# Mutations in a minibinder against a Bacteroidota XRE-family regulator

The target is a DNA-binding transcriptional regulator from Bacteroidota with an XRE-family helix-turn-helix domain.

Target sequence: MSKDVELFKKTLGKHVARLRKEKGLKQAELSALINKDFQSISRIENGKINPSCYLILQIAKALEVNVEEFFKEL

Starting binder sequence: EEEEEEEGLSPEEREEFRRVDRWVLNGALAIMRAARQGKAEETRRLKEIVKEQAPPGMEEVFDAFDSVFDRFIAKAEAAEQ

Backbone model:
């Protein structure tokens, strides 16, 4: 059901924003580290898109965390 | 607006990449769903299926998500107690 997907998207966005801020990065700076346009990080953080697993991994690498950090509280 | 992960790939390779990527994500969500219902045996079985039936490729993504799968299994096992 789409409820689980929406929960995942919102939770992922929350953790990306939290970890990005802990690293002192602006959204544009994180976007640049993963070679994506500025709006991609904004959309992810606001729970607007289903990112690919590969994109999730690239974000985790840029933030220097394991992918499982994005699944906490699920 | 170029998709970086698809640079240098044939149309067939790009579709295979997306297929494997979707398999991993759908597997993680199915495992999450079973774990949130407290179904530890089903959660473990789903990980086996996801890994056993996985298309070849994207080993780095699978490796990174293995800890996600295990996190959900541990969560489901704790809920049974």
């Amino acid at each position: 059901m789409s409820k689980d997907v929406e929960l995942f998207k919102k939770t992922l966005g929350k953790h990306v924003a939290r970890l990005r801020k802990e690293k002192g990065l602006k959204q544009a700076e994180l976007s640049a580290l993963i070679n994506k346009d500025f709006q991609s990080i904004s959309r992810i953080e606001n729970g607007k898109i289903n990112p690919s697993c590969y994109l999730i991994l690239q974000i985790a690498k840029a933030l220097e965390v394991n992918v499982e950090e994005f699944f906490k509280e699920l | 607006e170029e998709e970086e992960e698809e640079e240098g790939l044939s149309p067939e390779e790009r579709e295979e990449f997306r297929r494997v990527d979707r398999w991993v994500l759908n597997g993680a969500l199915a495992i999450m769903r079973a774990a949130r219902q407290g179904k530890a045996e089903e959660t473990r079985r789903l990980k086996e299926i996801v890994k056993e039936q996985a298309p070849p490729g994207m080993e780095e993504v699978f490796d990174a998500f293995d800890s996600v799968f295990d996190r959900f299994i541990a969560k489901a096992e704790a809920a049974e107690q």

All structures and binding outcomes described here come from computation, not from experiment.

(1) The first design combines Asp21Asn in binder helix 1 with Phe65Leu and Arg71Leu in helix 3, and it ranks far worse than its parent, the starting binder. Asn21 keeps the hydrogen bond to the backbone of target Cys53 but loses the one to Tyr54. Phe65 lies against target Cys53, Ile56, Val67 and Phe71, whereas the smaller leucine finds no stable partner. Position 71 gives up target Lys72 and only grazes Glu68. Lost hydrophobic packing is a plausible cause, although the mutations are not separated here.

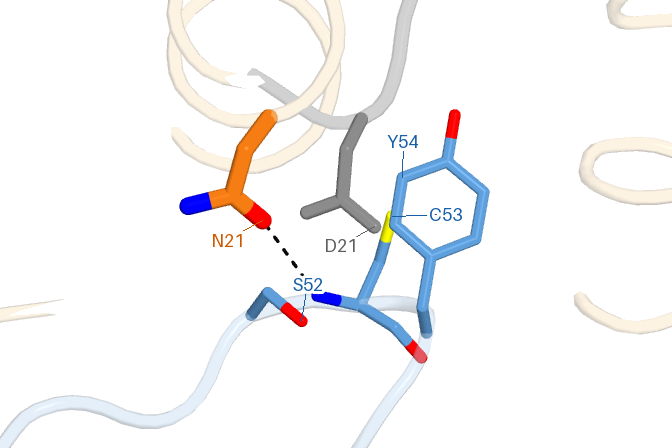
Asp21Asn beside target Ser52, Cys53 and Tyr54, with the old side chain in gray, the new one in orange and target residues in blue. Throughout, dashed lines are the polar contacts of just the one model drawn; the discussion ignores those that don't recur across predictions.

(2) Phe72Ile, in helix 3, makes the design far less likely to bind, by the model. In the parent, the aromatic ring rests against target Phe71 and Leu74. With isoleucine, the binder cannot be placed reliably on the target. Hydrophobic character alone seems insufficient, perhaps because a short, branched side chain lacks the reach and flat face of the ring.

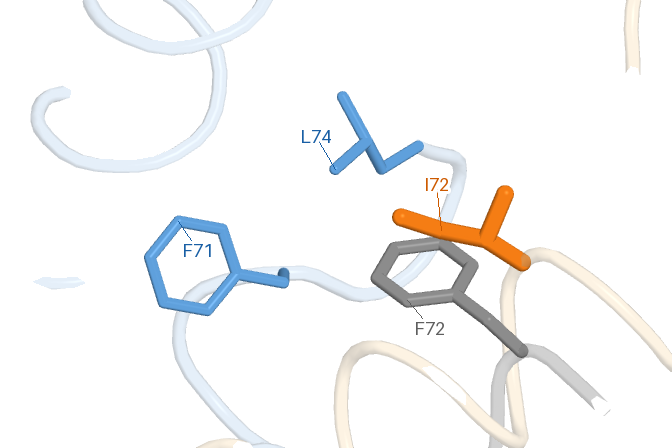
Phe72Ile with target Phe71 and Leu74.

(3) At the same position, Phe72Asp scores far below the parent. Aspartate makes no lasting contact with the target, and a carboxylate is a poor match for the nonpolar side chains of target Phe71 and Leu74. The disturbance reaches helix 1, where binder Leu29 loses target Phe8 and binder Met32 loses target Asp4. Phe72, which is retained, may therefore help seat both helices.

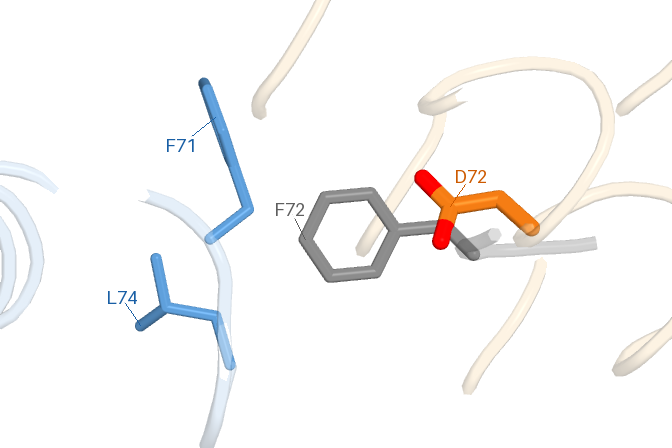
Phe72Asp next to target Phe71 and Leu74.

(4) The loop mutation Lys39Thr is computed to be unfavorable. Neither lysine nor threonine engages the target consistently, and the only change at the interface is an added contact between binder Val61 and target Cys53. The contacts do not explain the decline.

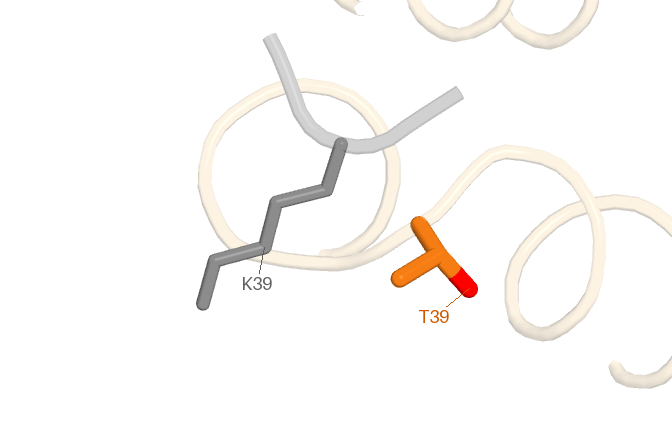
Lys39Thr, with no target residue near enough to be drawn.

(5) With Arg33Tyr in helix 1, the design ranks worse than the parent. Arg33 lies along target Asp4 and forms a salt bridge with it. The uncharged tyrosine meets target Met1 instead, while binder Arg36 takes over the pairing with Asp4. Because that charge still has a partner, the cost may come from fitting a bulky ring beside the target's N-terminus.

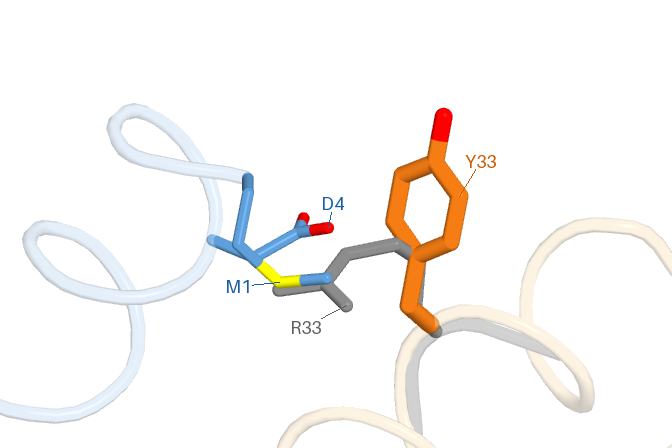
Arg33Tyr with target Met1 and Asp4.

(6) Asp21Gly and Leu25Ala in helix 1, together with Glu60Val in helix 3, are predicted to be severely damaging. No dependable model of the complex emerges. In the parent, Asp21 hydrogen-bonds to the backbone of target Cys53 and Tyr54, Leu25 touches target Phe8 and Cys53, and Glu60 contacts target Leu57 and pairs with Lys61. The mutations remove polar groups and hydrophobic bulk at once, and glycine may also loosen the helix, so no single cause can be assigned.

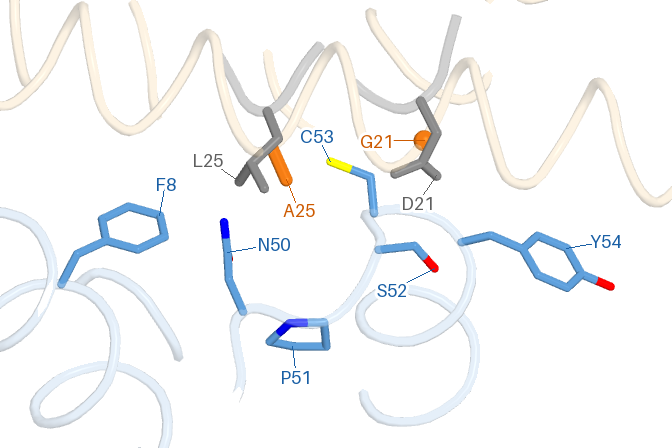
Asp21Gly and Leu25Ala with target Phe8 and the stretch from Asn50 to Tyr54.

(7) Arg33Gly scores about level with the parent, which stays in place. Glycine cannot form the salt bridge and only brushes target Asp4, and binder Leu25 loses its contact with target Phe8. The charge pair at position 33 thus appears dispensable. This supports the inference that design 5 suffers more from adding tyrosine than from removing arginine.

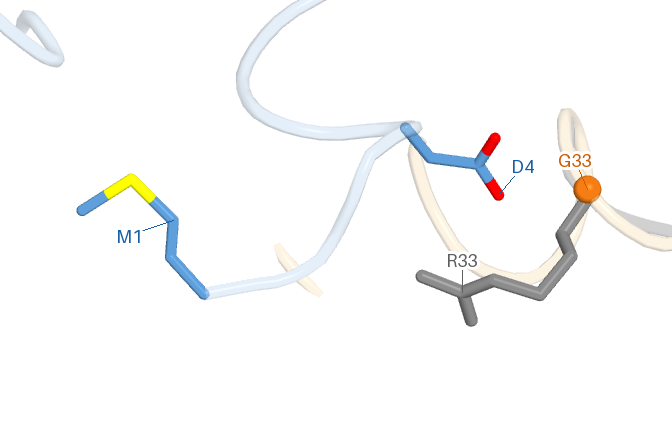
Arg33Gly near target Met1 and Asp4.

(8) A design carrying Glu4Tyr in the N-terminal loop and Val61Lys and Val68Lys in helix 3 ranks far worse, and its position on the target is uncertain. The parent's Glu4 barely reaches target Lys36, but Val61 sits against target Tyr54, and Val68 against target Val67, Glu68 and Phe71. Long, charged lysines probably fit these largely nonpolar sites badly, although an effect of Tyr4 cannot be excluded.

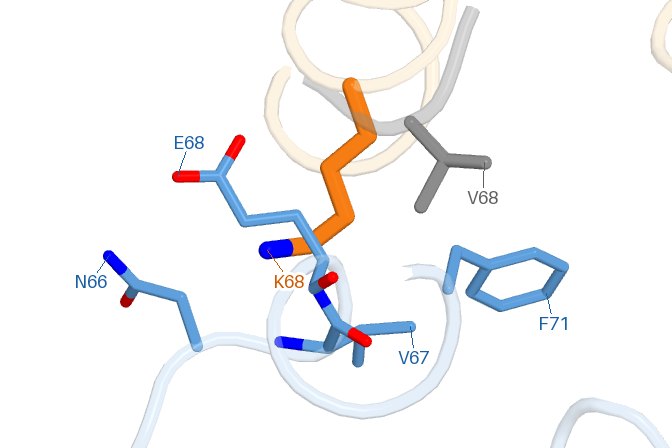
Val68Lys, with the variant laid onto the parent's pose, beside target Asn66, Val67, Glu68 and Phe71.

(9) Val24Trp, in helix 1, makes the design more likely to bind, by the model. Valine reaches only target Cys53, whereas the large indole ring also meets Phe8, Ile56 and Phe71. It probably fills hydrophobic space between target helices that valine leaves open. Elsewhere, binder Asp21 and Leu25 stop packing against target Cys53, and Asp21 loses its bond to the Tyr54 backbone. Binder Glu4 gains hydrogen bonds to target Ser40 and the Asp37 backbone, despite approaching the like charge of Asp37. This design becomes the parent.

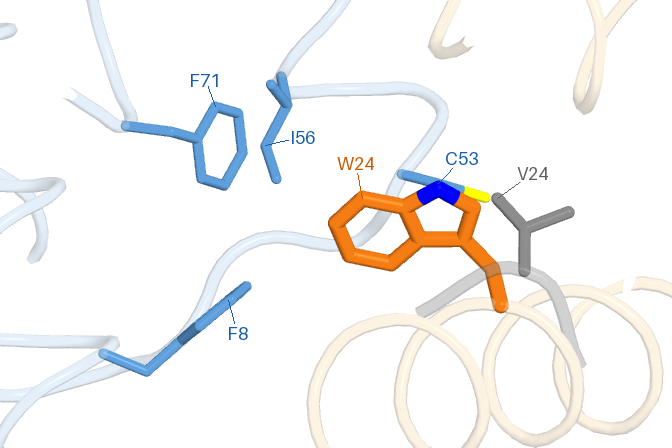
Val24Trp among target Phe8, Cys53, Ile56 and Phe71.

(10) On the new parent, Phe65Leu alone is computed to be strongly unfavorable. Phenylalanine spans target Cys53, Ile56, Leu57, Val67 and Phe71, and leucine keeps only Leu57. The binder's N-terminal loop also loses hydrogen bonds, from Glu4 to target Asp37 and Ser40 and from Glu5 to the backbone of target Ser52. Leucine appears too small to cover this patch, even with Trp24 present, and the same mutation could account for much of the decline in design 1.

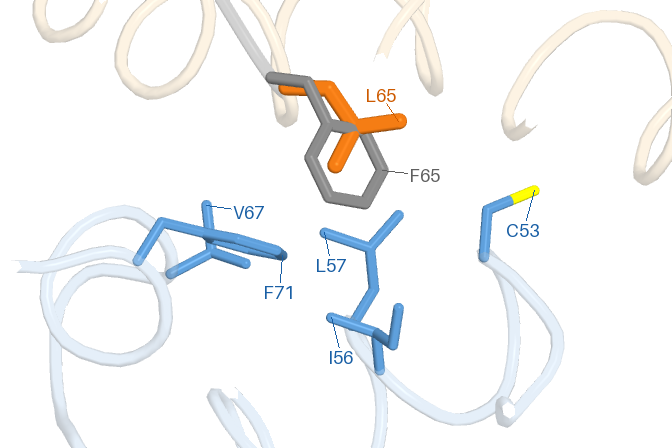
Phe65Leu with target Cys53, Ile56, Leu57, Val67 and Phe71.

(11) Asp21Asn, Trp24Val and Gln37Ile, all in helix 1, together score far below the parent. The return to valine gives up target Phe8, Ile56 and Phe71, leaving only Cys53. Asn21 preserves the bond to the backbone of target Cys53, and position 37 has no regular target contact before or after. Binder Glu60 regains its salt bridge to target Lys61 without rescuing the design. Given design 9, removal of the tryptophan is the likeliest cause.

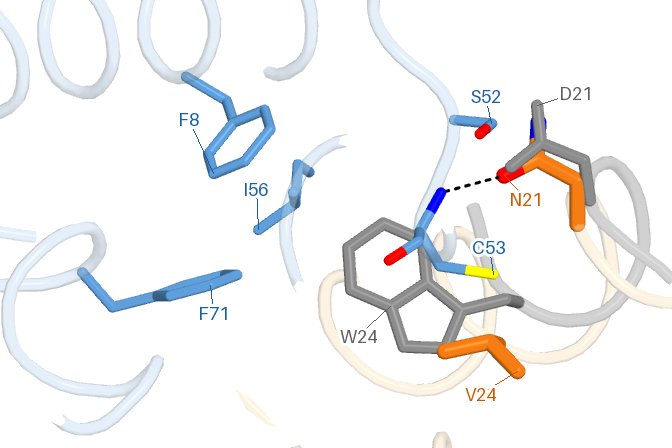
Trp24Val and Asp21Asn with target Phe8, Ser52, Cys53, Ile56 and Phe71.

(12) The helix 3 combination of Phe65Leu, Arg71Leu and Lys75Arg ranks worse. Leu65 again holds only target Leu57. Leu71 touches target Phe71 as well as Lys72, binder Phe72 picks up target Phe71, and Arg75 reproduces the lysine's packing and backbone hydrogen bond at target Leu74. The decline is smaller than with Phe65Leu alone, possibly because the added packing around target Phe71 partly compensates.

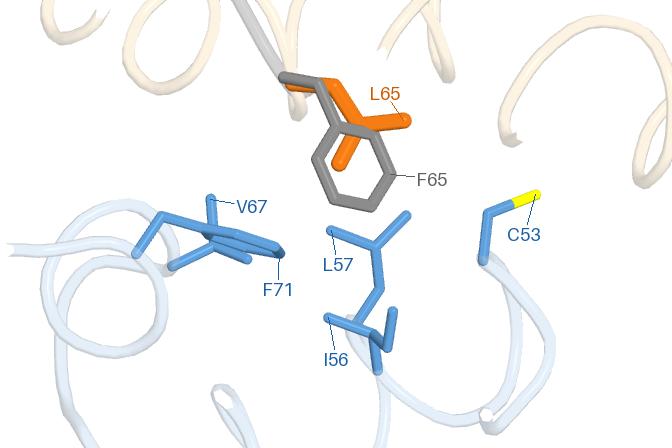
Phe65Leu facing target Cys53, Ile56, Leu57, Val67 and Phe71.

(13) Glu2Met, in the N-terminal loop, is predicted to be tolerated, with essentially no change in rank. Neither the acidic side chain nor the nonpolar one settles on the target. Binder Glu4 loses its hydrogen bond to the backbone of target Asp37, which suggests that this bond matters little by itself. The mutation is not carried forward.

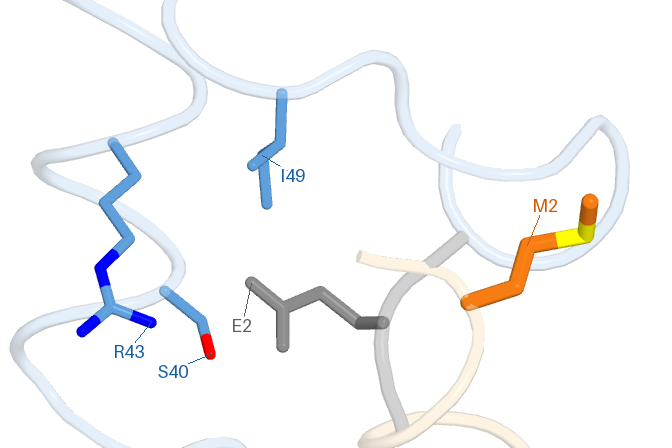
Glu2Met with target Ser40, Arg43 and Ile49.

(14) When the loop mutations Glu2Met and Glu6Met accompany Phe65Leu, the design is less likely to bind, by the model. Met2 skims target Ser52, and Met6 has no persistent partner. Leu65 contacts target Cys53 and Leu57 but misses Ile56, Val67 and Phe71. New contacts, including binder Glu1 with target Ile49 and binder Phe72 with target Phe71, do not restore the parent's rank. The missing ring at position 65 is again the probable cause.

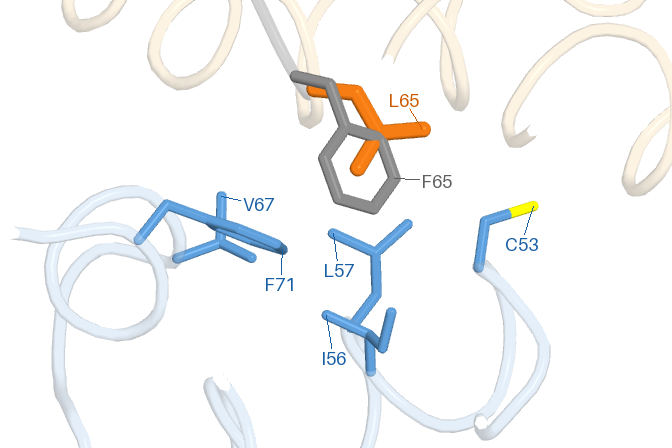
Phe65Leu alongside target Cys53, Ile56, Leu57, Val67 and Phe71.

(15) Ala78Glu, late in helix 3, leaves the ranking about where it was. Neither residue makes sustained contact with the target, and the rest of the interface is unchanged. The added charge presumably faces solvent. The parent keeps Ala78.

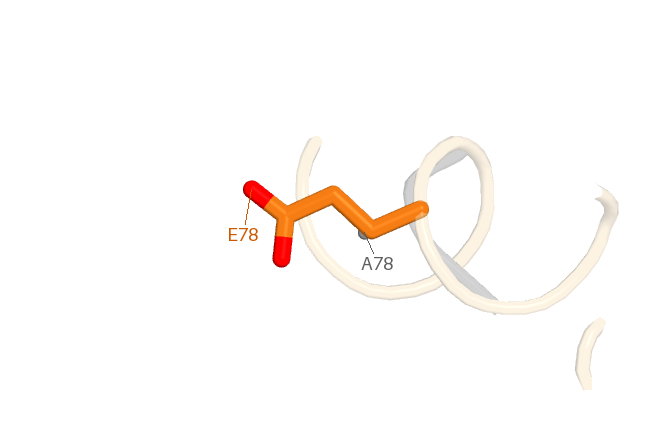
Ala78Glu, with no target residue within drawing distance.

(16) Asp21Asn in helix 1, combined with Glu60His and Ser67Gly in helix 3, scores above the parent. Like aspartate, the neutral Asn21 lies against target Ser52 and hydrogen-bonds to the Cys53 backbone. Neither Glu60 nor His60 has a stable target contact in this background, and Gly67 retains only a trace of serine's contact with target Glu68. These contacts do not explain the gain, and none of the mutations is tested alone. All three are carried forward in the new parent.

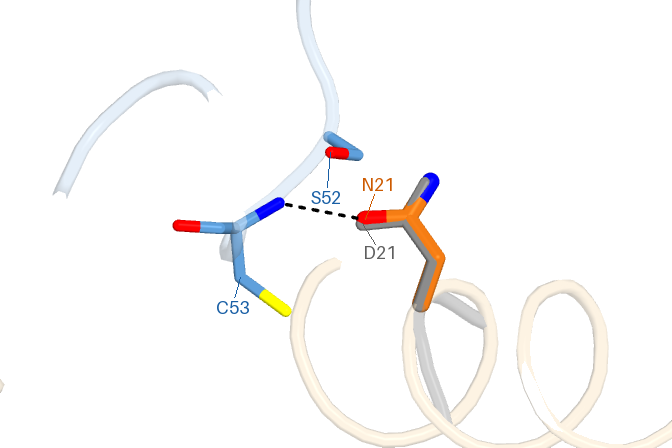
Asp21Asn with target Ser52 and Cys53.

(17) The loop mutations Glu1Asp and Met58Glu, with Ala64Glu in helix 3, are computed to be roughly neutral. Position 1 remains without a settled partner. Glu58 forms a hydrogen bond to target Tyr54, which methionine hardly reaches, and Glu64 leans on target Leu57 as alanine does. The extra hydrogen bond brings no net benefit in this combination, perhaps because it only replaces bonds to water. The parent is unchanged.

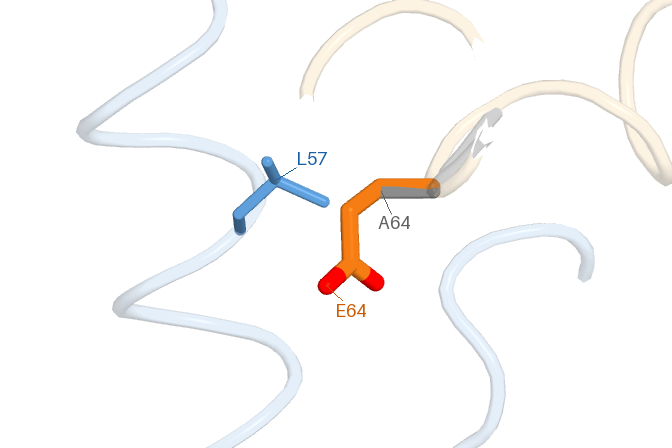
Ala64Glu beside target Leu57.

(18) Glu5Met in the N-terminal loop, with Phe17Met and Val20Asp in helix 1, is predicted to be damaging. Glu5 hydrogen-bonds to the side chain and backbone of target Ser52 and touches Leu55, while Met5 meets only target Gln58. Met17 keeps target Tyr54 but loses Ser52, and Asp20 replaces nonpolar contact with Tyr54 by a hydrogen bond. Binder Glu4 also loses its bonds to target Asp37 and Ser40. A poorer fit around target Ser52 and Tyr54 is a reasonable explanation, though each mutation's share is unknown.

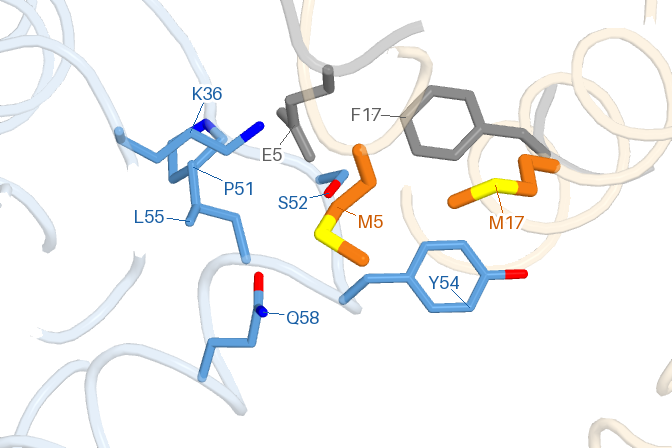
Glu5Met and Phe17Met with target Lys36, Pro51, Ser52, Tyr54, Leu55 and Gln58.

(19) Ala64Ser, in helix 3, ranks about the same as the parent and is not adopted. Serine adds a hydroxyl group and maintains the contact with target Leu57. Since glutamate is also accommodated in design 17, this position probably lies at the rim of the interface, where polar groups can stay hydrated.

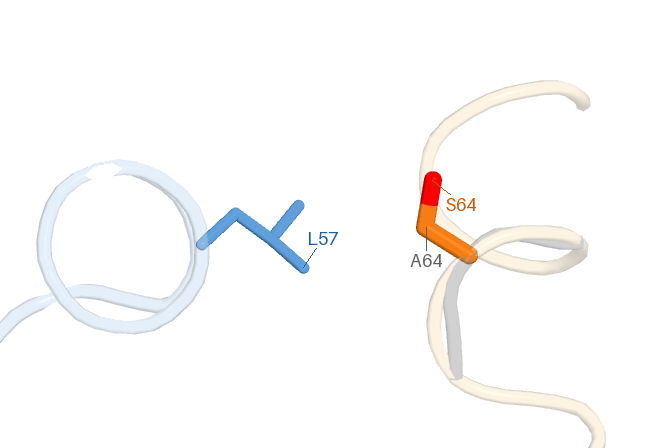
Ala64Ser beside target Leu57.

The best design overall is design 16, which carries Asp21Asn, Val24Trp, Glu60His and Ser67Gly. It ranks far better than the starting binder, and its interface is predicted with confidence.

Final binder sequence: EEEEEEEGLSPEEREEFRRVNRWWLNGALAIMRAARQGKAEETRRLKEIVKEQAPPGMEHVFDAFDGVFDRFIAKAEAAEQ

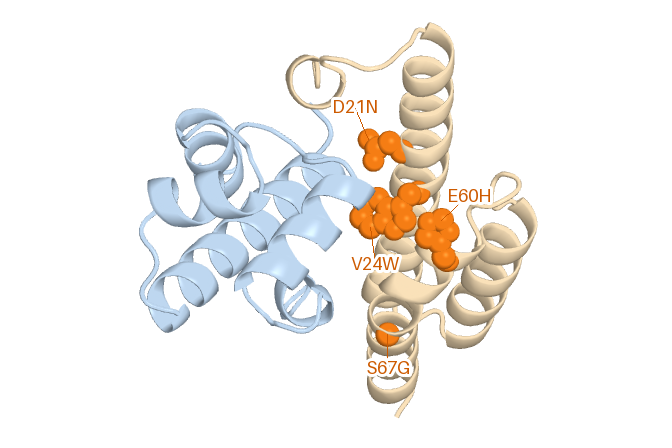
The whole final complex, with the target in pale blue, the binder in pale orange and side chains that differ from the start as orange spheres.

Against this target, the predictions favor large aromatic side chains on the hydrophobic surface formed by target Phe8, Cys53, Ile56, Leu57, Val67 and Phe71. Binder Trp24 and Phe65 cover that surface from helices 1 and 3, and binder Phe72 extends the packing to target Leu74. Single mutations support each of these choices. Evidence from combined mutations is less direct, but it favors keeping nonpolar residues at binder positions 25, 61 and 68, an asparagine or aspartate at position 21 to bond with the backbone of target Cys53, and binder Glu5, Phe17 and Val20 around target Ser52 and Tyr54. The gain from binder Asn21, His60 and Gly67 is established only for the set.

The predictions disfavor smaller aliphatic residues at binder positions 24, 65 and 72, aspartate at 72, tyrosine at 33 and probably lysine at 61 or 68. Threonine at 39 is also disfavored, for no evident reason. Binder positions 2, 64 and 78 tolerate the substitutions tried, and the salt bridge from Arg33 appears optional. Overall, predicted binding depends more clearly on keeping the target's hydrophobic surface filled than on adding polar contacts at its edge.